Minibinder variants against regulatory protein RecX

Target, regulatory protein RecX from Piscirickettsiaceae: MESEQDKRQELAQQLESRAVYLLSMREHGRKELTNKLIQKIAGVEDYPGLVDFVLDKCVENNWLSDERYIETYVRQAMEKGQGPYKIRQTLRQRTHRDDLIDAYLAMDDSDWADLAKDALLKKYGEPVHSLERKEQARRMRFLQSRGFSQSQIWKAFN

Starting binder: MDDNLTPKEAMETFLEEVEDFLGEFAGGDPIYLKYAEILFEFVLEDAKEVAKKFGIDKEELLRKIEEALKKAVEVGDVPKDLEKKFLALFAEQ

In silico complex, binder last:
């Protein structure tokens, strides 16, 4: 005879083993991991708070950390030439910690402009002192698609 | 995993993740021991899905996972008694 407590306990074990597996493969944001668990394991909606209970244990054991995930993601995204708007857009889908996202993206526009210059170098090669206006506009659109602000883009060319 | 990977890129990416997973046992965390067989069943399940999605030869991928397991045991990341249990799960494939 299956009790409600037995079903809840079985579901908690399914959540925990899946969470441990996903975290063993790579770091996750808490929002991202919550969404994967809900999509993969049927019936969790009948037990409000059960996913959070399991994930709180993952946090206590240092397997899950939004700060560690954000730090690593921002560093890698910057190395790939992404600007702050693109990075923030992605991270808001994966964590609720907007305070940490803002903290790890807190750099002067000049620092972001230097990264934008690096992205241009990787894409187009060594800078040419005189670009046609049409080509300069094309390159500014490229930086905009990478998530740099207009102030940062302007500084990258001036 | 990126949906636009070639079969070779997808296989290499998945195998790197498997190697990371196997490396987690080196820390001796009891949660990995508690769920060890279940976790490895997830690896094998995902291997079949990755192979189907990217057109990878399933038998080649499983063979490479077995090779990764043997290397993890050789270097001391995975205990030998756990290897026996994981190899039994291959026989069920």
């Amino acid at each position: 005879m299956e009790s409600e407590q037995d079903k809840r306990q079985e579901l908690a074990q399914q959540l925990e083993s899946r969470a441990v597996y996903l975290l063993s493969m790579r770091e996750h944001g808490r929002k991202e991991l919550t969404n994967k668990l809900i999509q993969k394991i049927a019936g969790v909606e009948d037990y409000p708070g059960l996913v959070d209970f399991v994930l709180d244990k993952c946090v206590e054991n240092n397997w899950l950390s939004d700060e560690r995930y954000i730090e690593t993601y921002v560093r890698q995204a910057m190395e790939k030439g992404q600007g702050p708007y693109k990075i923030r857009q992605t991270l808001r889908q994966r964590t609720h910690r907007d305070d940490l996202i803002d903290a790890y993206l807190a750099m002067d526009d000049s620092d972001w402009a230097d990264l934008a210059k690096d992205a241009l170098l990787k894409k187009y090669g060594e800078p040419v002192h005189s670009l046609e206006r049409k080509e300069q506009a094309r390159r500014m659109r490229f930086l905009q698609s990478r998530g740099f602000s207009q102030s940062q883009i302007w500084k990258a060319f001036n | 995993m990126d949906d636009n990977l070639t079969p070779k890129e997808a296989m290499e990416t998945f195998l790197e993740e498997v190697e990371d997973f196997l490396g987690e046992f080196a820390g001796g965390d009891p949660i990995y021991l508690k769920y060890a067989e279940i976790l490895f069943e997830f690896v094998l399940e995902d291997a079949k899905e990755v192979a189907k999605k990217f057109g990878i030869d399933k038998e080649e991928l499983l063979r490479k996972i077995e090779e990764a397991l043997k290397k993890a045991v050789e270097v001391g990341d995975v205990p030998k008694d756990l290897e026996k249990k994981f190899l039994a799960l291959f026989a069920e494939q």

All structures and binding outcomes here are computed predictions, not measurements.

1. The starting binder is the first template, the design on which mutations are made. L39V shortens a leucine in its helix 2 that rests against target Y21. The candidate scores far below the template. No reliable bound arrangement emerges, so new contacts cannot be assigned; valine may be too short, or branch too near the backbone, to fit against the ring.

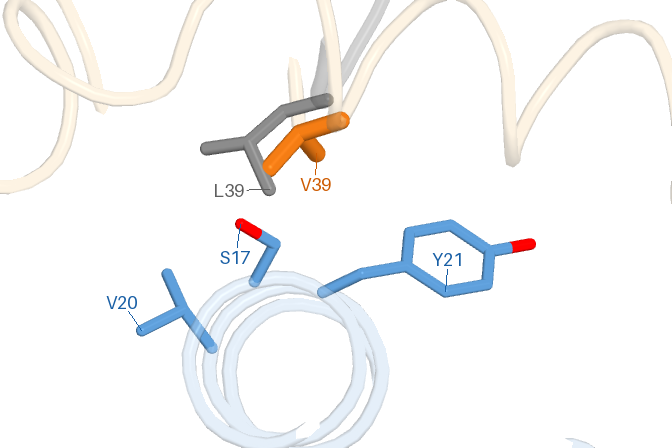
L39V beside target S17, V20 and Y21, with the old side chain gray, the new one orange and target residues blue. Dashes in these pictures mark polar contacts in a single prediction; the text follows the consensus of the predictions, so the two can differ.

2. K34N replaces a helix 2 lysine that forms a salt bridge with target E16. The mutation is computed to be unfavorable. The binder's placement becomes uncertain, but a short, neutral asparagine cannot preserve the charge pair, which plausibly accounts for the loss.

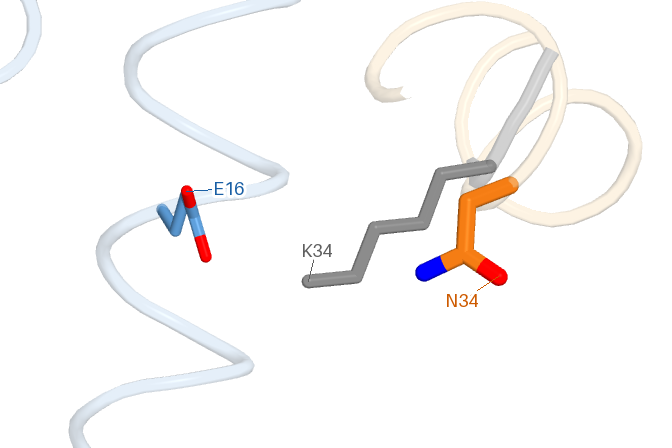
K34N shown with target E16.

3. D20E lengthens a helix 1 aspartate that grazes target S24 and M25, while D46M replaces a helix 2 aspartate that lies against target Y21 and hydrogen-bonds to it. The pair comes out far behind in the prediction, with no dependable model of the complex. Losing the hydrogen bond is a reasonable suspect, although the two mutations cannot be separated here.

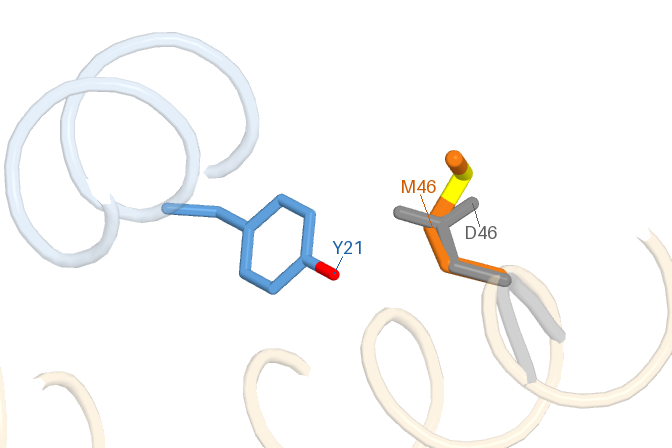
D46M near target Y21, with the variant overlaid on the template's pose.

4. E24K reverses the charge of a helix 1 residue that leans on target S24. This candidate scores far above the template and replaces it. Binder K24 still meets target S24, while binder Y32 loses its contact with that serine. These contacts do not explain the gain, though removing a negative charge from an acidic binder may improve the broader electrostatics.

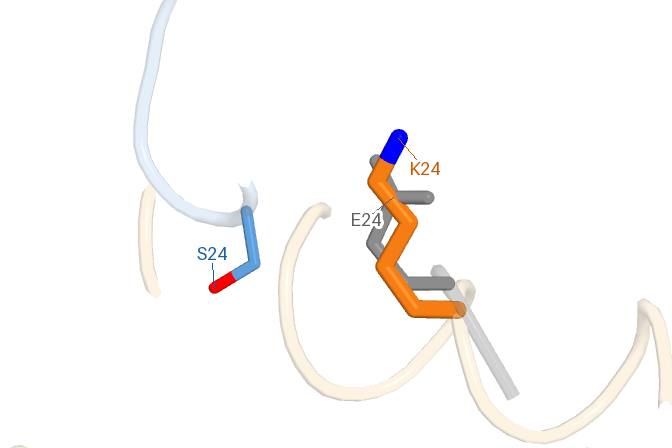
Binder mutation E24K beside target S24.

5. D46L puts leucine in place of the helix 2 aspartate that touches and hydrogen-bonds to target Y21. The result is computed to be strongly unfavorable, and the binder cannot be placed with confidence. Like methionine, leucine lacks an oxygen to accept a bond from the tyrosine hydroxyl, suggesting that hydrophobic contact alone is insufficient here.

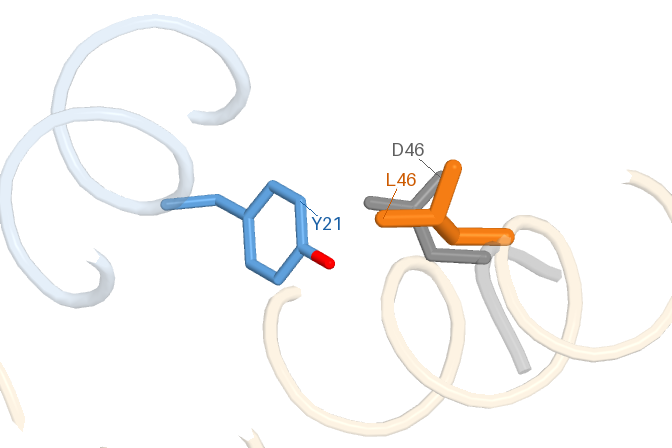
D46L shown with target Y21.

6. I38T makes a helix 2 residue that only brushes target S17 smaller and more polar. The candidate scores about level with the template, which is retained. Threonine keeps the same marginal contact, so the isoleucine probably contributes little to the interface.

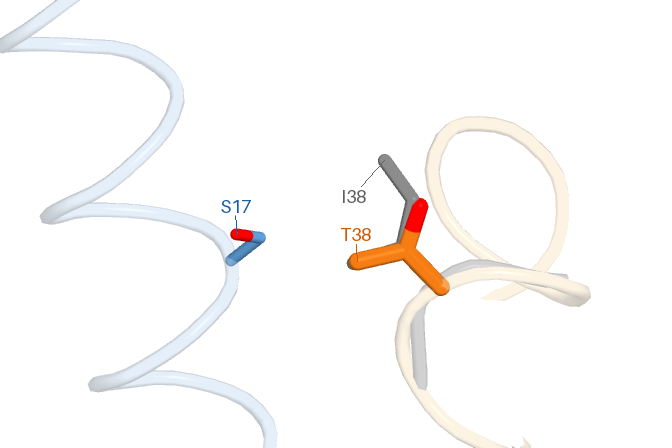
I38T beside target S17.

7. V43T exchanges a methyl group for a hydroxyl on a helix 2 valine nestled against target Y21. In the prediction it falls far behind. Threonine still contacts the tyrosine, and binder Y32 regains its contact with target S24. Since the shape hardly changes, the likely cost is a polar group in a site suited to a nonpolar one.

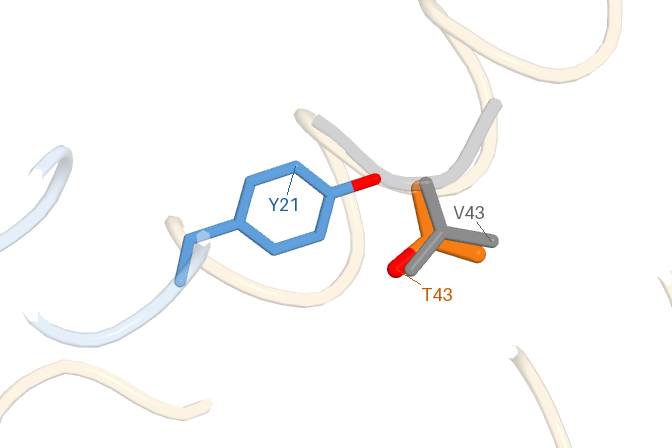
V43T next to target Y21.

8. L33F and I38T both alter helix 2, where L33 has no lasting target contact and I38 skims target S17. Together they score above the template, and both are carried forward. F33 also lacks a steady contact, and T38 remains peripheral. Because I38T alone is neutral, L33F is the likelier source of the gain, by itself or in combination, but the contacts offer no explanation.

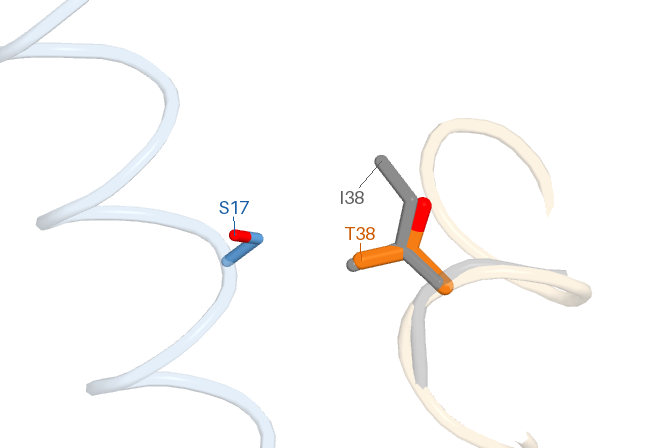
I38T shown with target S17.

9. D20N neutralizes the helix 1 aspartate at the edge of target S24 and M25, and K58E reverses a helix 3 charge with no consistent target contact. The combination is computed to be favorable and becomes the template. N20 hydrogen-bonds to the backbone of target M25, while binder F21 now rests on target S24 and forms a backbone-to-backbone hydrogen bond with it. Asparagine's amide can donate a hydrogen bond where a charged aspartate cannot, which may seat helix 1 better, though a contribution from K58E remains possible.

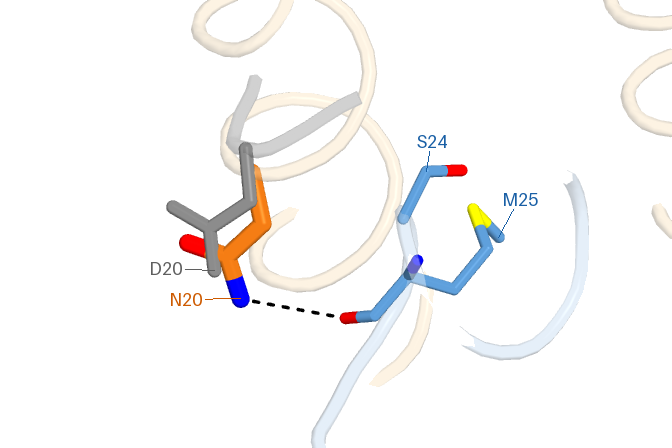
D20N beside target S24 and M25.

10. E45Y substitutes tyrosine for a helix 2 glutamate that pairs with target R18. The prediction is essentially unchanged, and the template stays. Y45 finds no steady partner, and the salt bridge between binder E49 and target K40 also disappears. Both charge pairs therefore seem dispensable, perhaps because water competes well for them.

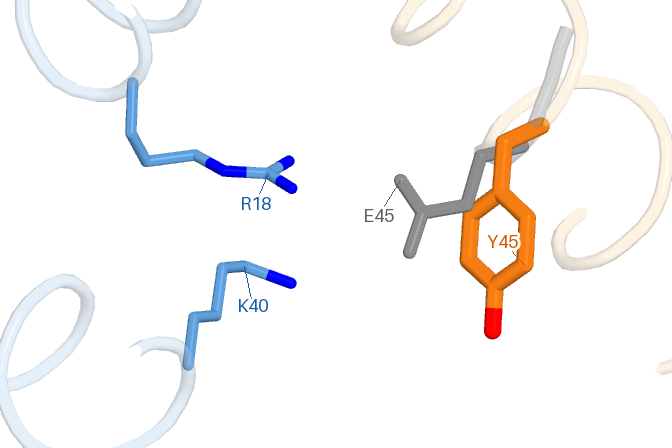
E45Y with target R18 and K40.

11. In helix 2, T38G removes a side chain that lightly touches target S17, and L39I reshapes the leucine lying against target Y21. This candidate scores below the template. G38 has no stable contact, while I39 still reaches the tyrosine. Target R18 switches its salt bridge from binder E45 to D46, and binder F42 loses a backbone hydrogen bond with target Y21. Glycine may loosen the helix, or isoleucine, branched near the backbone like valine, may fit poorly; neither effect is isolated.

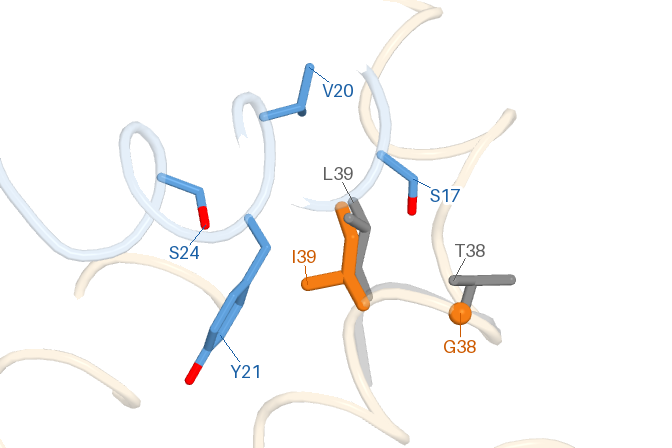
T38G and L39I with target S17, V20, Y21 and S24.

12. V18F enlarges a helix 1 residue in glancing contact with target M25. Y35K replaces a helix 2 tyrosine that covers target E16 and S17 and hydrogen-bonds to E16. The pair comes out about even in the prediction and is not kept. F18 stays marginal, while K35 lies along the same two target residues as the tyrosine, forming a salt bridge with E16 and a hydrogen bond with S17. Binder K34 loses its own bridge and binder F42 its backbone bond with target Y21, so gains and losses may cancel.

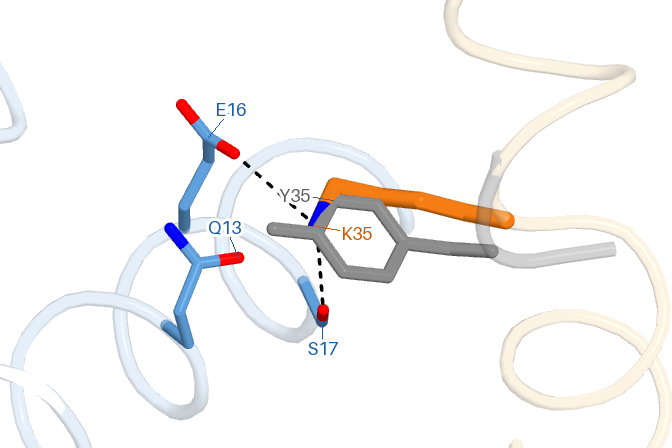
Y35K with target Q13, E16 and S17.

13. I31F introduces a ring where a helix 2 isoleucine sits against target V20 and W63. The mutation comes out behind in the prediction. Phenylalanine keeps target W63 but contacts E16 instead of V20, and binder K34 loses its salt bridge with E16. The ring appears to fit the hydrophobic patch less well and to disturb the neighboring charge pair.

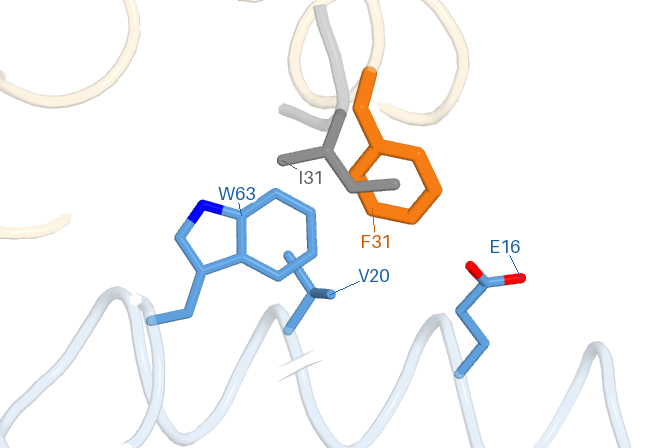
I31F with target E16, V20 and W63.

14. F21M changes the helix 1 phenylalanine that contacts target S24 and shares a backbone hydrogen bond with it. The effect is computed to be roughly neutral, leaving the template in place. Methionine preserves both interactions and also reaches target M25, while binder N20 adds a hydrogen bond to the backbone of target S24. An aromatic ring seems unnecessary here, and the extra contacts bring no clear benefit.

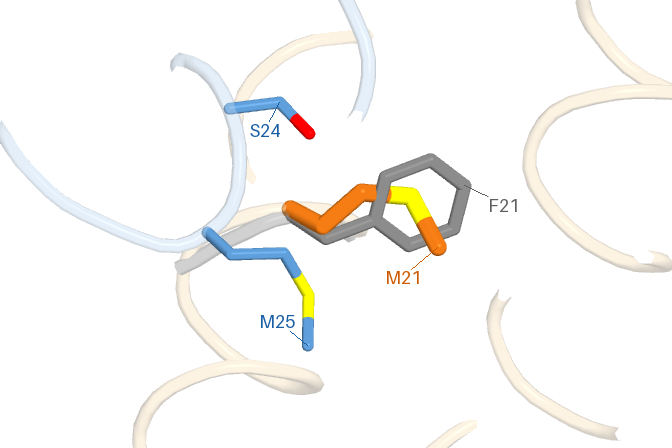
F21M beside target S24 and M25.

15. N20Y replaces the helix 1 asparagine bonded to the backbone of target M25, and Y32W enlarges a helix 2 residue resting on target V20. The candidate scores below the template. Y20 spreads over target S24, M25 and R26, W32 touches target V20 and S24, and binder V43 picks up target M25. The wider packing may fail to repay the lost hydrogen bond, although the tryptophan could also be responsible.

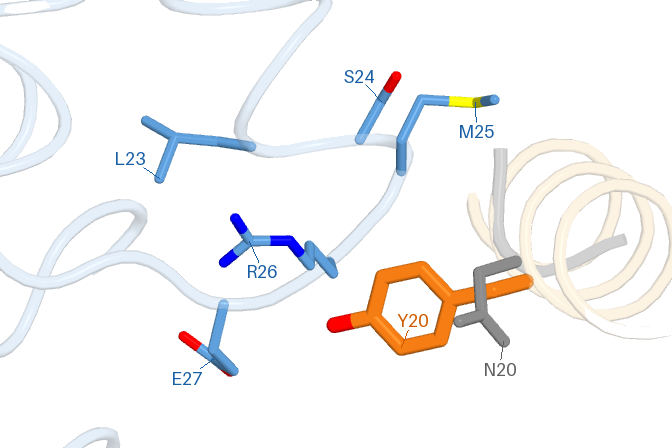
N20Y with target L23, S24, M25, R26 and E27.

The best design overall is candidate 9, which carries D20N, E24K, L33F, I38T and K58E and scores far above the start, with a confidently predicted interface.

Final sequence: MDDNLTPKEAMETFLEEVENFLGKFAGGDPIYFKYAETLFEFVLEDAKEVAKKFGIDEEELLRKIEEALKKAVEVGDVPKDLEKKFLALFAEQ

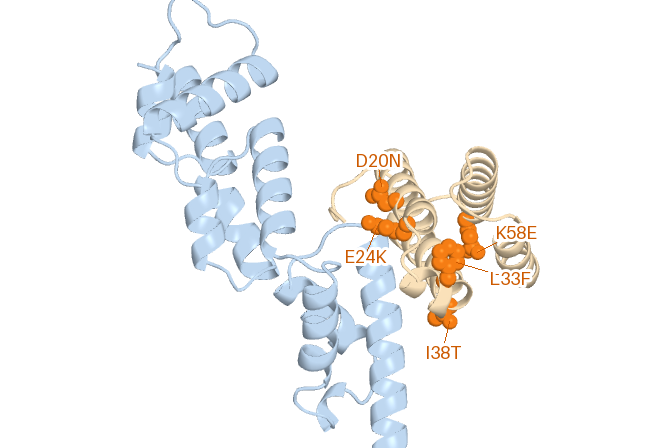
The whole final complex, with the target pale blue, the binder pale orange and side chains that differ from the start as orange spheres.

The predictions favor a binder whose helix 2 surrounds target Y21 with nonpolar L39, F42 and V43 and offers it a hydrogen bond from D46. Nearby, they favor isoleucine at binder position 31 against target V20 and W63, and a lysine paired with target E16. Along target S24 and M25, they prefer lysine to glutamate at binder position 24 and, on evidence from paired mutations only, asparagine at position 20. Binder positions 18, 21, 35, 38 and 45 tolerate some substitution.

The changes to avoid in the binder, by these predictions, are shortening L39, making V43 polar, making D46 hydrophobic, putting a bulky ring at position 31, and removing the charge at position 34 without giving target E16 another positive partner.